# Binder substitutions on a nucleotide adenylyltransferase surface

The site poses a mixed chemical problem. Greasy patches that reward apolar side chains lie beside acidic and basic groups, which penalize a buried charge without a partner. Exposed loop backbone adds hydrogen-bonding groups that a binder can use or leave unsatisfied. A small binder has to answer all three demands with few residues.

The target is a probable nicotinate-nucleotide adenylyltransferase from unclassified Elusimicrobiota, an enzyme family that works in NAD biosynthesis.

Target sequence: MKIGLFGGTFNPIHHGHLIIAESARSYFRLDQVFFVPSGKPPHKPGIPIASKEHRLRMVKMAIKDNPYFSASDYELKKTGMTYTFDTIQHFKNTKPGDELYFIMGLELLLEINSWKKGDNILDECKFLVGLKPNFSTSHIPDKIKNKVKFFHIPFIDVSSTLLRGYLSRNVSLRYLTPENVRKYISKNRLYRE

Starting binder, a 63-residue minibinder: QDIDYSAFTDEDLRHLREQYDQIDRYLKRTAGSGGESPSERFIREKLEELRADIKTILEKASQ

Co-folded model of the target and the binder:
């Protein structure tokens, strides 16, 4: 099978995540996309982080209507820091007959040299990089550019950073996340205070 | 219903207007008579939902 991996903090998952994943699935004809919530997201002062259990549940709720999306708790069961390289190795070992693809936005590709293994991680599976309208690849070194596949996504400026900015001002998330996720956030009082 | 439309700042509303316009242009640019895959429909429907939600916010926040 062709398996997409979509890693992220998902704090919370939002419509932008769903659109990126489905765009990659459609363009590259993936059979399944696994959403892989981060077990230990980066700490940012003043920004609330929902527990790993809450983040996983919200991911499962958000993907419920798409039979080609699944959630993995792999990174949530680990102690300490999780690295994308180790996640890729895990899926290689547990799915040895499957072809693995890693889905990311362009902004993460620009930071690839700070990752475990640096740009050598791009040799570990096929990397699929989403391009928002008006984003240029001209500043990406040819070495990196030649190791990945690009695909176009609709412009959606819905990001976890935007959502957390709204949360810090107590602005509602109702229009940025699926309805069942919004109701879950409200019921559990997530991202308050 | 817990939406406090007065909590949106002018900066928030400018950002939402920009997002509305970008989504609207994409939907108009990709509207066509050709066949639409199930994945393309999923994306279009999600974008239409987002556009409608933003429009409601912009209308109610301006009251």
């Amino acid at each position: 099978m062709k398996i997409g991996l979509f890693g992220g903090t998902f704090n919370p998952i939002h419509h932008g995540h769903l659109i990126i994943a489905e765009s990659a699935r459609s363009y590259f004809r993936l059979d399944q996309v696994f959403f892989v919530p981060s077990g230990k997201p980066p700490h940012k002062p003043g920004i609330p982080i929902a527990s790993k259990e809450h983040r996983l549940r919200m991911v499962k709720m958000a993907i419920k209507d798409n039979p080609y999306f699944s959630a993995s708790d792999y990174e949530l069961k680990k102690t300490g820091m999780t690295y994308t390289f180790d996640t890729i190795q895990h899926f290689k070992n547990t799915k040895p007959g499957d072809e693995l693809y890693f889905i990311m936005g362009l902004e993460l590709l620009l930071e690839i040299n700070s990752w475990k293994k640096g740009d050598n991680i791009l040799d570990e599976c096929k990397f699929l990089v989403g391009l928002k309208p008006n984003f240029s690849t001209s500043h990406i070194p040819d070495k990196i550019k030649n190791k990945v596949k690009f695909f176009h996504i609709p412009f959606i400026d819905v990001s976890s950073t935007l959502l957390r900015g709204y949360l810090s001002r107590n602005v509602s998330l109702r229009y940025l996340t699926p309805e069942n996720v919004r109701k879950y956030i409200s019921k559990n009082r997530l991202y308050r205070e | 219903q817990d939406i406090d439309y007065s909590a949106f700042t002018d900066e928030d509303l400018r950002h939402l207007r920009e997002q509305y316009d970008q989504i609207d242009r994409y939907l108009k640019r990709t509207a066509g008579s050709g066949g639409e895959s199930p994945s393309e429909r999923f994306i279009r429907e999600k974008l239409e939902e987002l556009r409608a939600d933003i429009k409601t916010i912009l209308e109610k926040a301006s009251q």

No lab has measured any of this: the structures are computed, and each effect is called from a structure prediction model's own scoring of the interface.

On the target, one helix presents His15, Leu18, Ile19, Glu22, Ser23 and Arg25. Near it lie Asp157 and Val158, a second helix with Leu162, Tyr166 and Arg169, and a loop running from Asn170 to Leu176. The binder meets this surface with an N-terminal loop and two helices. Each trial below is compared with the baseline, the best design so far.

## Ile43Arg

Should the binder carry Ile43Arg, its predicted affinity for the target will fall sharply. Ile43 sits near the start of binder helix 2, where it packs against target Glu22 and Ser23. The model gives no reliable placement for the arginine, so its new contacts can't be read. Glu22 might seem to invite a positive charge, but the loss of a compact apolar side chain probably matters more. The baseline keeps Ile43.

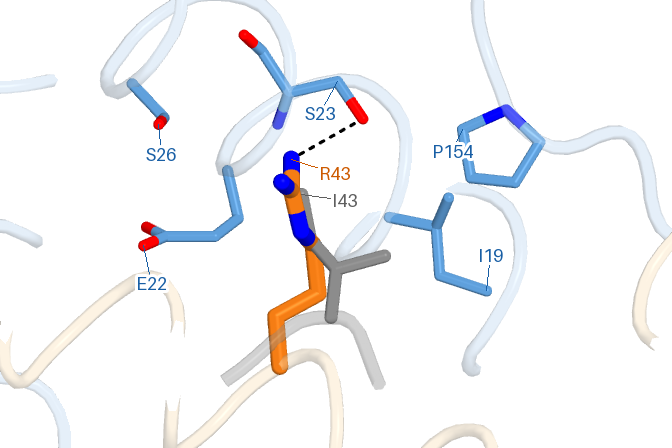
Ile43Arg, with the old side chain in gray, the new one in orange and target residues including Ile19, Glu22 and Ser23 in blue. In every panel, a dashed line is a polar contact in that particular model; the text follows the consensus of the predictions, so the two can differ.

## Ile3Phe + Phe42Tyr + Leu47Val

Ile3Phe + Phe42Tyr + Leu47Val in the binder: likely a better binder than the baseline, by a plain predicted margin. In the N-terminal loop, Phe3 keeps the packing on target Ser172 but gives up Arg174. On helix 2, Tyr42 still packs on Glu22 and adds Asn66 and Phe69. Val47 is the weak spot, with only slight contact to Ile19 and Ile156 where leucine packed on Ile19 and Pro154. Tyr42's wider contact may help, since tyrosine suits a partly polar, partly aromatic surface, but the three changes are not separated. All three join the baseline.

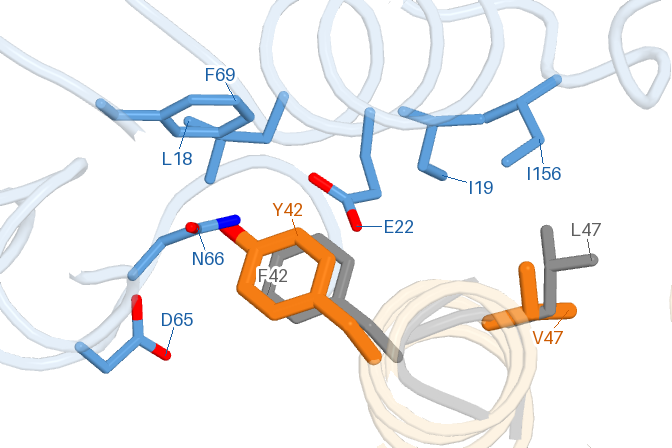
Phe42Tyr and Leu47Val beside target residues including Ile19, Glu22, Asn66 and Phe69.

## Asp2Asn + Phe8Tyr + Ile43Leu

Versus the baseline, Asp2Asn + Phe8Tyr + Ile43Leu is predicted to bind far worse. The contacts don't explain why. Residue 2, in the N-terminal loop, has no steady target contact before or after. Tyr8, in the same loop, keeps Val171 and gains a hydrogen bond to the backbone of Ser172. Leu43 keeps Glu22 and Ser23 and adds Ile19. Binder His15 also gains a hydrogen bond to the backbone of Asp157, while Ser39 loses its packing on Glu22. No single change can be blamed, and the baseline stands.

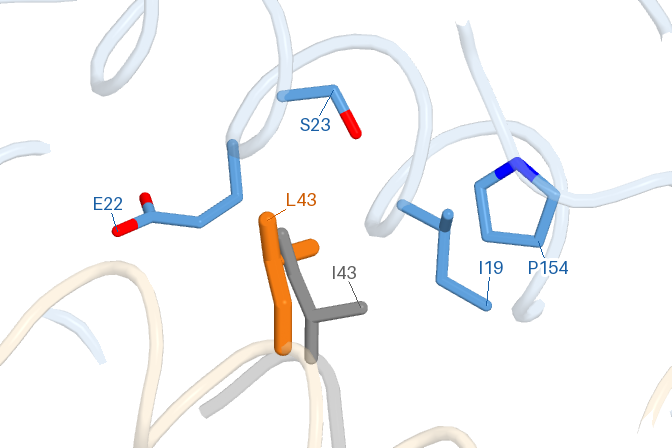
Ile43Leu near target Ile19, Glu22, Ser23 and Pro154.

## Phe8Tyr + Tyr26Gln + Glu49Pro

With Phe8Tyr + Tyr26Gln + Glu49Pro in place, the binder appears to underperform the baseline, a plain predicted loss. Tyr8 packs on target Tyr166 as well as Val171. On helix 1, Gln26 trades Tyr26's packing on Pro154 for packing and a backbone hydrogen bond at Phe155. Pro49, within helix 2, loses a faint contact with His15. Around it, Ile43 shifts from Ser23 toward Ile19, Pro154 and Phe155, and Lys46 lets go of Ile19. Proline tends to disrupt helices, which may contribute, but the trial can't isolate it. Nothing carries forward.

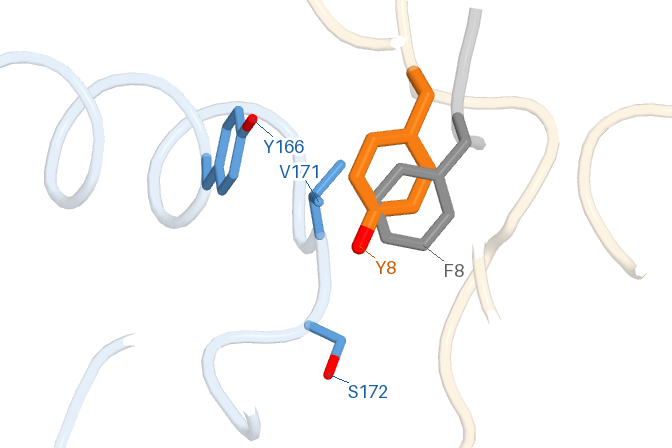
Phe8Tyr near target Tyr166, Val171 and Ser172.

## Phe8Ile + Gln22Val + Ser39Lys

Should the binder carry Phe8Ile + Gln22Val + Ser39Lys, its predicted affinity for the target will fall sharply. In the baseline, Phe8 packs on target Val171, Gln22 on helix 1 packs on Phe155, and Ser39 at the start of helix 2 hydrogen-bonds to Glu22 and Arg25. None of the replacements has a placement worth trusting. Lysine puts a positive charge near Arg25, a possible cost even with Glu22 close by. The three effects remain tangled, and the baseline is unchanged.

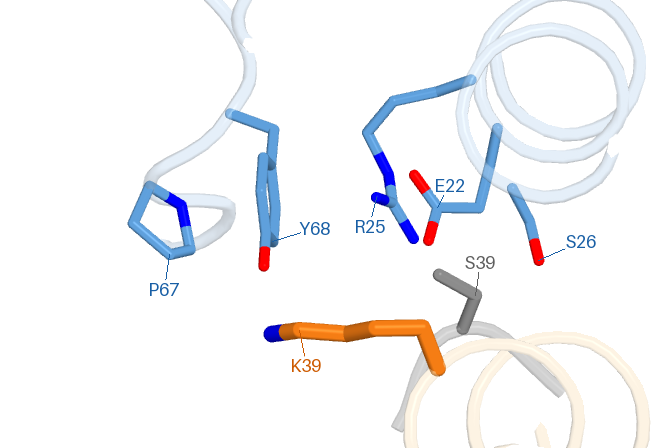
Ser39Lys near target residues including Glu22, Arg25 and Ser26.

## Ser39Lys + Lys46Phe + Leu50His

Ser39Lys + Lys46Phe + Leu50His in the binder: likely a much poorer binder than the baseline, as modelled. All three positions lie on helix 2. Ser39 hydrogen-bonds to target Glu22 and Arg25; Lys46 packs on Ile19 and forms a salt bridge with Asp65; Leu50 packs on His15, Ile156 and Tyr175. The new side chains can't be placed with confidence. Phenylalanine cannot form the salt bridge to Asp65, which may be part of the loss. The baseline keeps all three original residues.

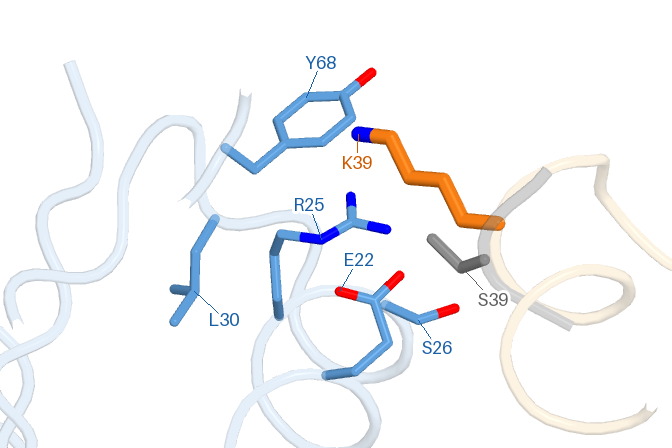
Ser39Lys near target residues including Glu22, Arg25 and Ser26.

## Asp2Glu + Leu16Tyr + Ile43His

Versus the baseline, Asp2Glu + Leu16Tyr + Ile43His is predicted to bind far worse. Asp2 has no steady target contact to lose. Leu16, on helix 1, packs on target Tyr175, and Ile43 packs on Glu22 and Ser23. The variant's pose is too uncertain to show what replaces those contacts. Histidine is more polar than isoleucine and may suit position 43 less well, though Leu16Tyr could be equally responsible. The baseline stays put.

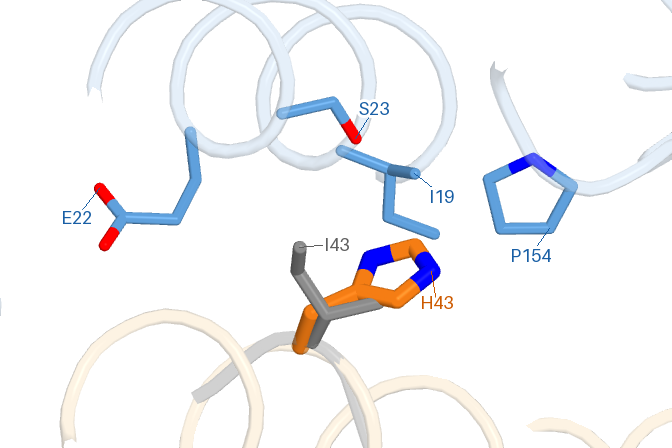
Ile43His, laid onto the earlier design's pose, near target Ile19, Glu22, Ser23 and Pro154.

## Gln19Phe + Ser39Tyr + Leu50Phe

With Gln19Phe + Ser39Tyr + Leu50Phe in place, the binder appears to underperform the baseline badly in the prediction. Gln19, on helix 1, packs on target Asp157 and hydrogen-bonds to its backbone. Ser39 hydrogen-bonds to Glu22 and Arg25, and Leu50 packs on His15, Ile156 and Tyr175. The model settles on no dependable arrangement for the three aromatics. Phenylalanine's side chain can't replace Gln19's hydrogen bond, one plausible cost among several. None of the changes is kept.

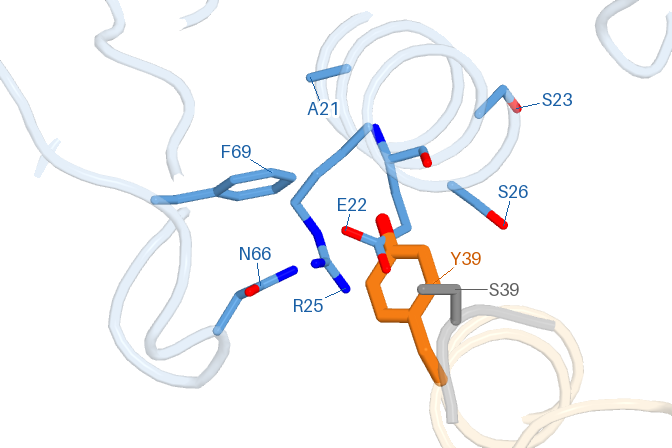
Ser39Tyr, laid onto the earlier design's pose, near target residues including Glu22, Ser23, Arg25 and Ser26.

## Ala52Gln

Should the binder carry Ala52Gln, its predicted affinity for the target will hold steady. Position 52 is on helix 2, and neither alanine nor glutamine makes a steady target contact there. A longer polar side chain that touches nothing probably has little to gain or lose. The baseline keeps Ala52.

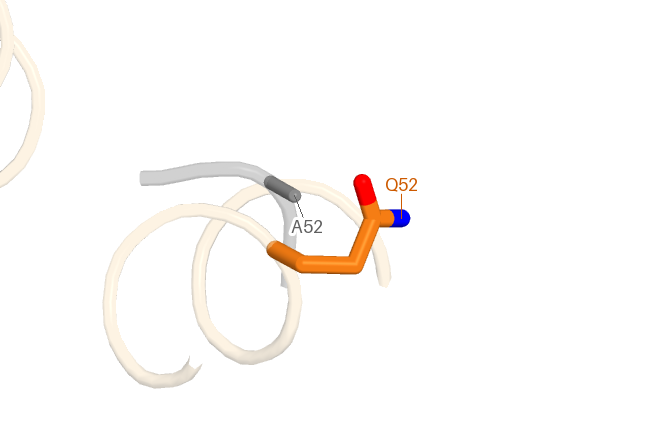
Ala52Gln on helix 2, with no target residue close enough to be drawn.

## Asp53Phe

Asp53Phe in the binder: likely a far better binder than the baseline, according to the model. Asp53, on helix 2, packs on target Arg174 and Tyr175 and forms a salt bridge with Arg174. Phe53 gives that up and packs on Tyr166, Tyr175 and Leu176. An aromatic side chain plausibly suits this largely apolar, aromatic pocket better than a charge does.

The whole pose shifts too. Asp12 loses its salt bridge with Arg169 and packs on Leu162, while Tyr42 reaches Leu18 and Lys46 reaches His15. Leu16 and Gln19 lose their packing on Tyr175 and Asp157. Phe53 joins the baseline.

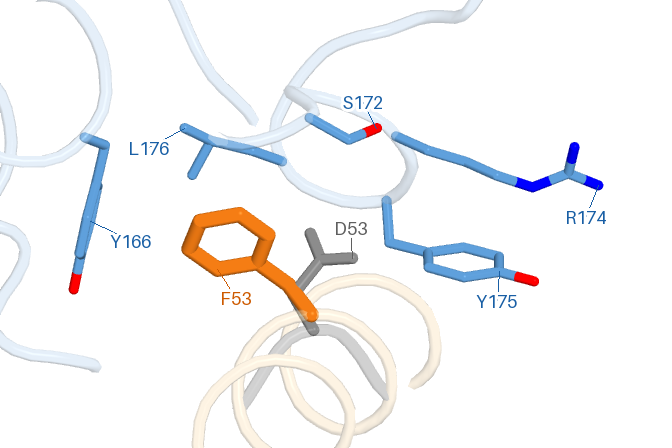
Asp53Phe, with the old binder laid onto the new pose, near target residues including Tyr166, Arg174, Tyr175 and Leu176.

## His15Tyr

Versus the baseline, His15Tyr is predicted to bind better, by a plain margin. Binder His15, on helix 1, has no steady target contact. Tyr15 hydrogen-bonds to target Asp157 and packs on both Asp157 and Leu162. Tyrosine can serve a polar and an apolar neighbor at once, a likely reason for the gain.

The N-terminal loop also engages more: the backbones of Asp2 and Asp4 hydrogen-bond to Asn170, and Tyr5's side chain bonds to the backbone of Ser172. Asp12 loses its packing on Leu162. Tyr15 joins the baseline.

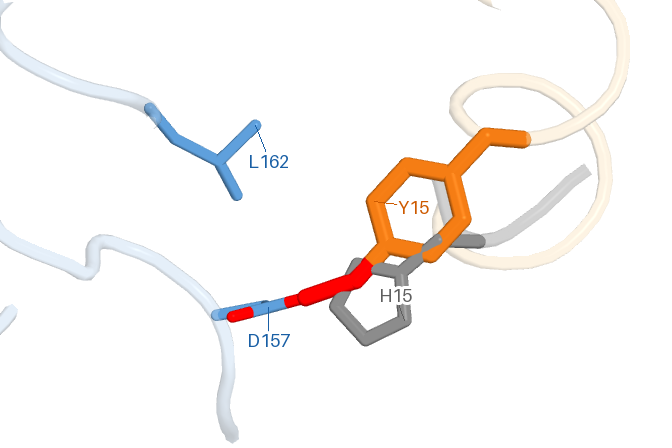
His15Tyr near target Asp157 and Leu162.

## Phe8Tyr + Leu16Gly + Phe53Trp

With Phe8Tyr + Leu16Gly + Phe53Trp in place, the binder appears to underperform the baseline, a plain predicted loss. Tyr8 keeps target Tyr166 and Val171 but drops Arg169. Gly16 gives up only a slight touch on Tyr166. Trp53 holds all of Phe53's contacts and adds Val158 and Leu162, so wider contact at this position doesn't rescue the design. Elsewhere, Ile57 loses Tyr166. Glycine may loosen helix 1, but the trial doesn't show which change does the harm. The baseline keeps Phe8, Leu16 and Phe53.

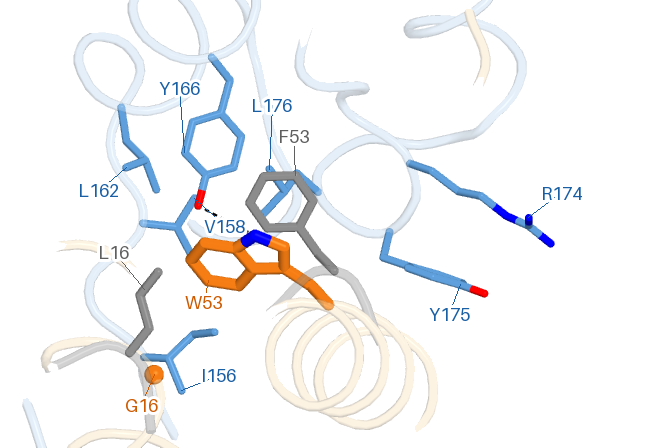
Leu16Gly and Phe53Trp near target residues including Val158, Leu162, Tyr166, Tyr175 and Leu176.

## Phe8Leu + Lys46Val + Leu50Met

Should the binder carry Phe8Leu + Lys46Val + Leu50Met, its predicted affinity for the target will fall sharply. Leu8 keeps target Val171 but loses Tyr166 and Arg169. Val46 keeps His15 and Ile19 but loses Leu18. Met50 retains only His15, where Leu50 also packs on Phe155, Val158 and Leu176. The pose shifts, and the backbone hydrogen bonds from Asp2 and Asp4 to Asn170 disappear. The shrunken apolar contact probably contributes, with no way to divide the blame. The baseline is unchanged.

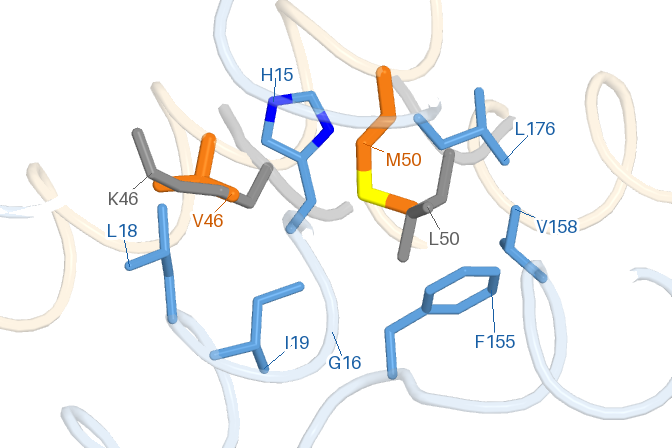
Lys46Val and Leu50Met near target residues including His15, Leu18, Ile19, Phe155 and Val158.

## Asp12Gln

Asp12Gln in the binder: likely a much poorer binder than the baseline, by prediction. In the current baseline, Asp12 on helix 1 forms a salt bridge with target Arg169. Glutamine is similar in shape but larger and neutral, so it can't keep that charge pairing, the likeliest reason for the fall. Its own pose is too uncertain to interpret. Asp12 stays.

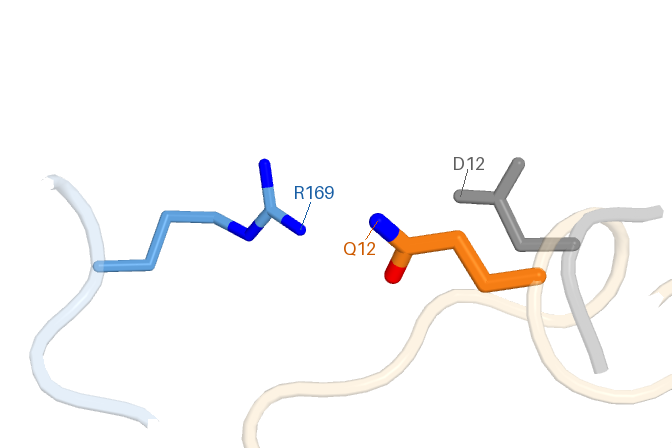
Asp12Gln near target Arg169.

## Ile43Gly

Versus the baseline, Ile43Gly is predicted to bind far worse. Glycine has no side chain to replace isoleucine's packing on target Glu22 and Ser23, and it may also loosen helix 2 near its start. The model finds no pose firm enough to show more. Ile43 stays.

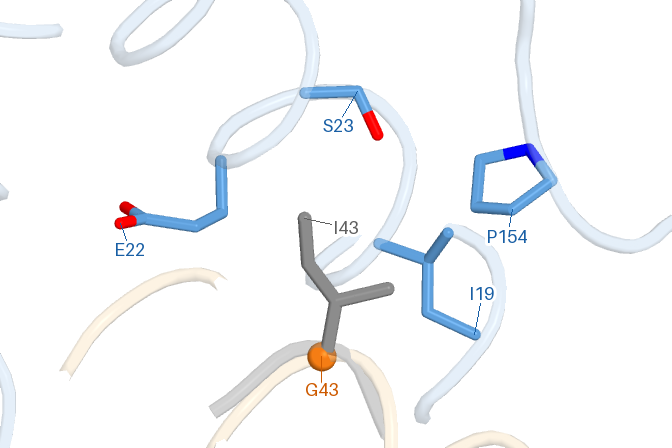
Ile43Gly, laid onto the earlier design's pose, near target Ile19, Glu22, Ser23 and Pro154.

## Phe8Asp

With Phe8Asp in place, the binder appears to underperform the baseline by a wide predicted margin. Phe8 packs on target Tyr166, Arg169 and Val171. Aspartate might attract Arg169, but it offers no aromatic, apolar surface to the other two, which probably costs more. Its placement is unresolved, and Phe8 remains.

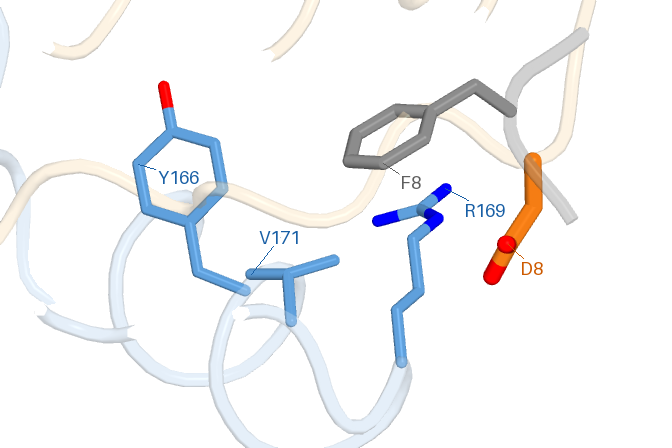
Phe8Asp, laid onto the earlier design's pose, near target Tyr166, Arg169 and Val171.

## The best design and what this target wants

The overall best is the baseline after His15Tyr. It carries Ile3Phe, His15Tyr, Phe42Tyr, Leu47Val and Asp53Phe, and is predicted to bind far better than the start.

Final binder: QDFDYSAFTDEDLRYLREQYDQIDRYLKRTAGSGGESPSERYIREKVEELRAFIKTILEKASQ

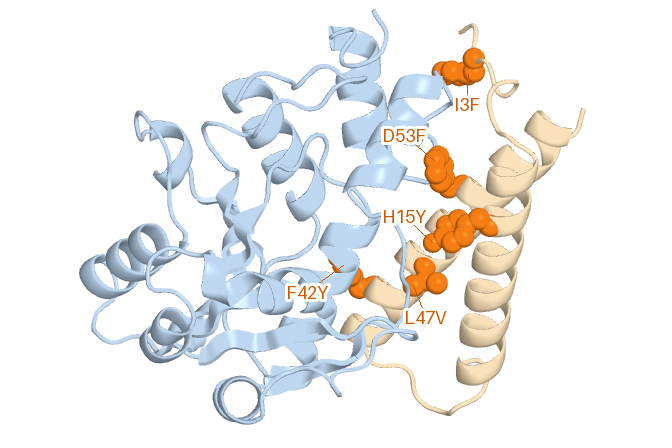
The whole final complex, with the target in pale blue, the binder in pale orange and the side chains that differ from the start as orange spheres.

The predictions favor an aromatic side chain at position 53, against Tyr166, Tyr175 and Leu176 of the target. Phenylalanine clearly beats aspartate there, while tryptophan is tested only alongside other changes. They favor tyrosine at 15, beside Asp157 and Leu162, and an acid at 12, opposite Arg169.

Position 43 calls for isoleucine against Glu22 and Ser23. Arginine and glycine each fail alone in the model; leucine and histidine appear only in losing combinations. Position 8 favors phenylalanine over aspartate, with the verdict on tyrosine, leucine and isoleucine less certain for the same reason.

Ser39, Lys46 and Leu50 are best left alone, though every trial that changes them changes something else too. Phe3, Tyr42 and Val47 earn their place only as a group. What the predictions most clearly advise against is swapping the apolar side chains at 8 and 43 for charged ones, or neutralizing Asp12.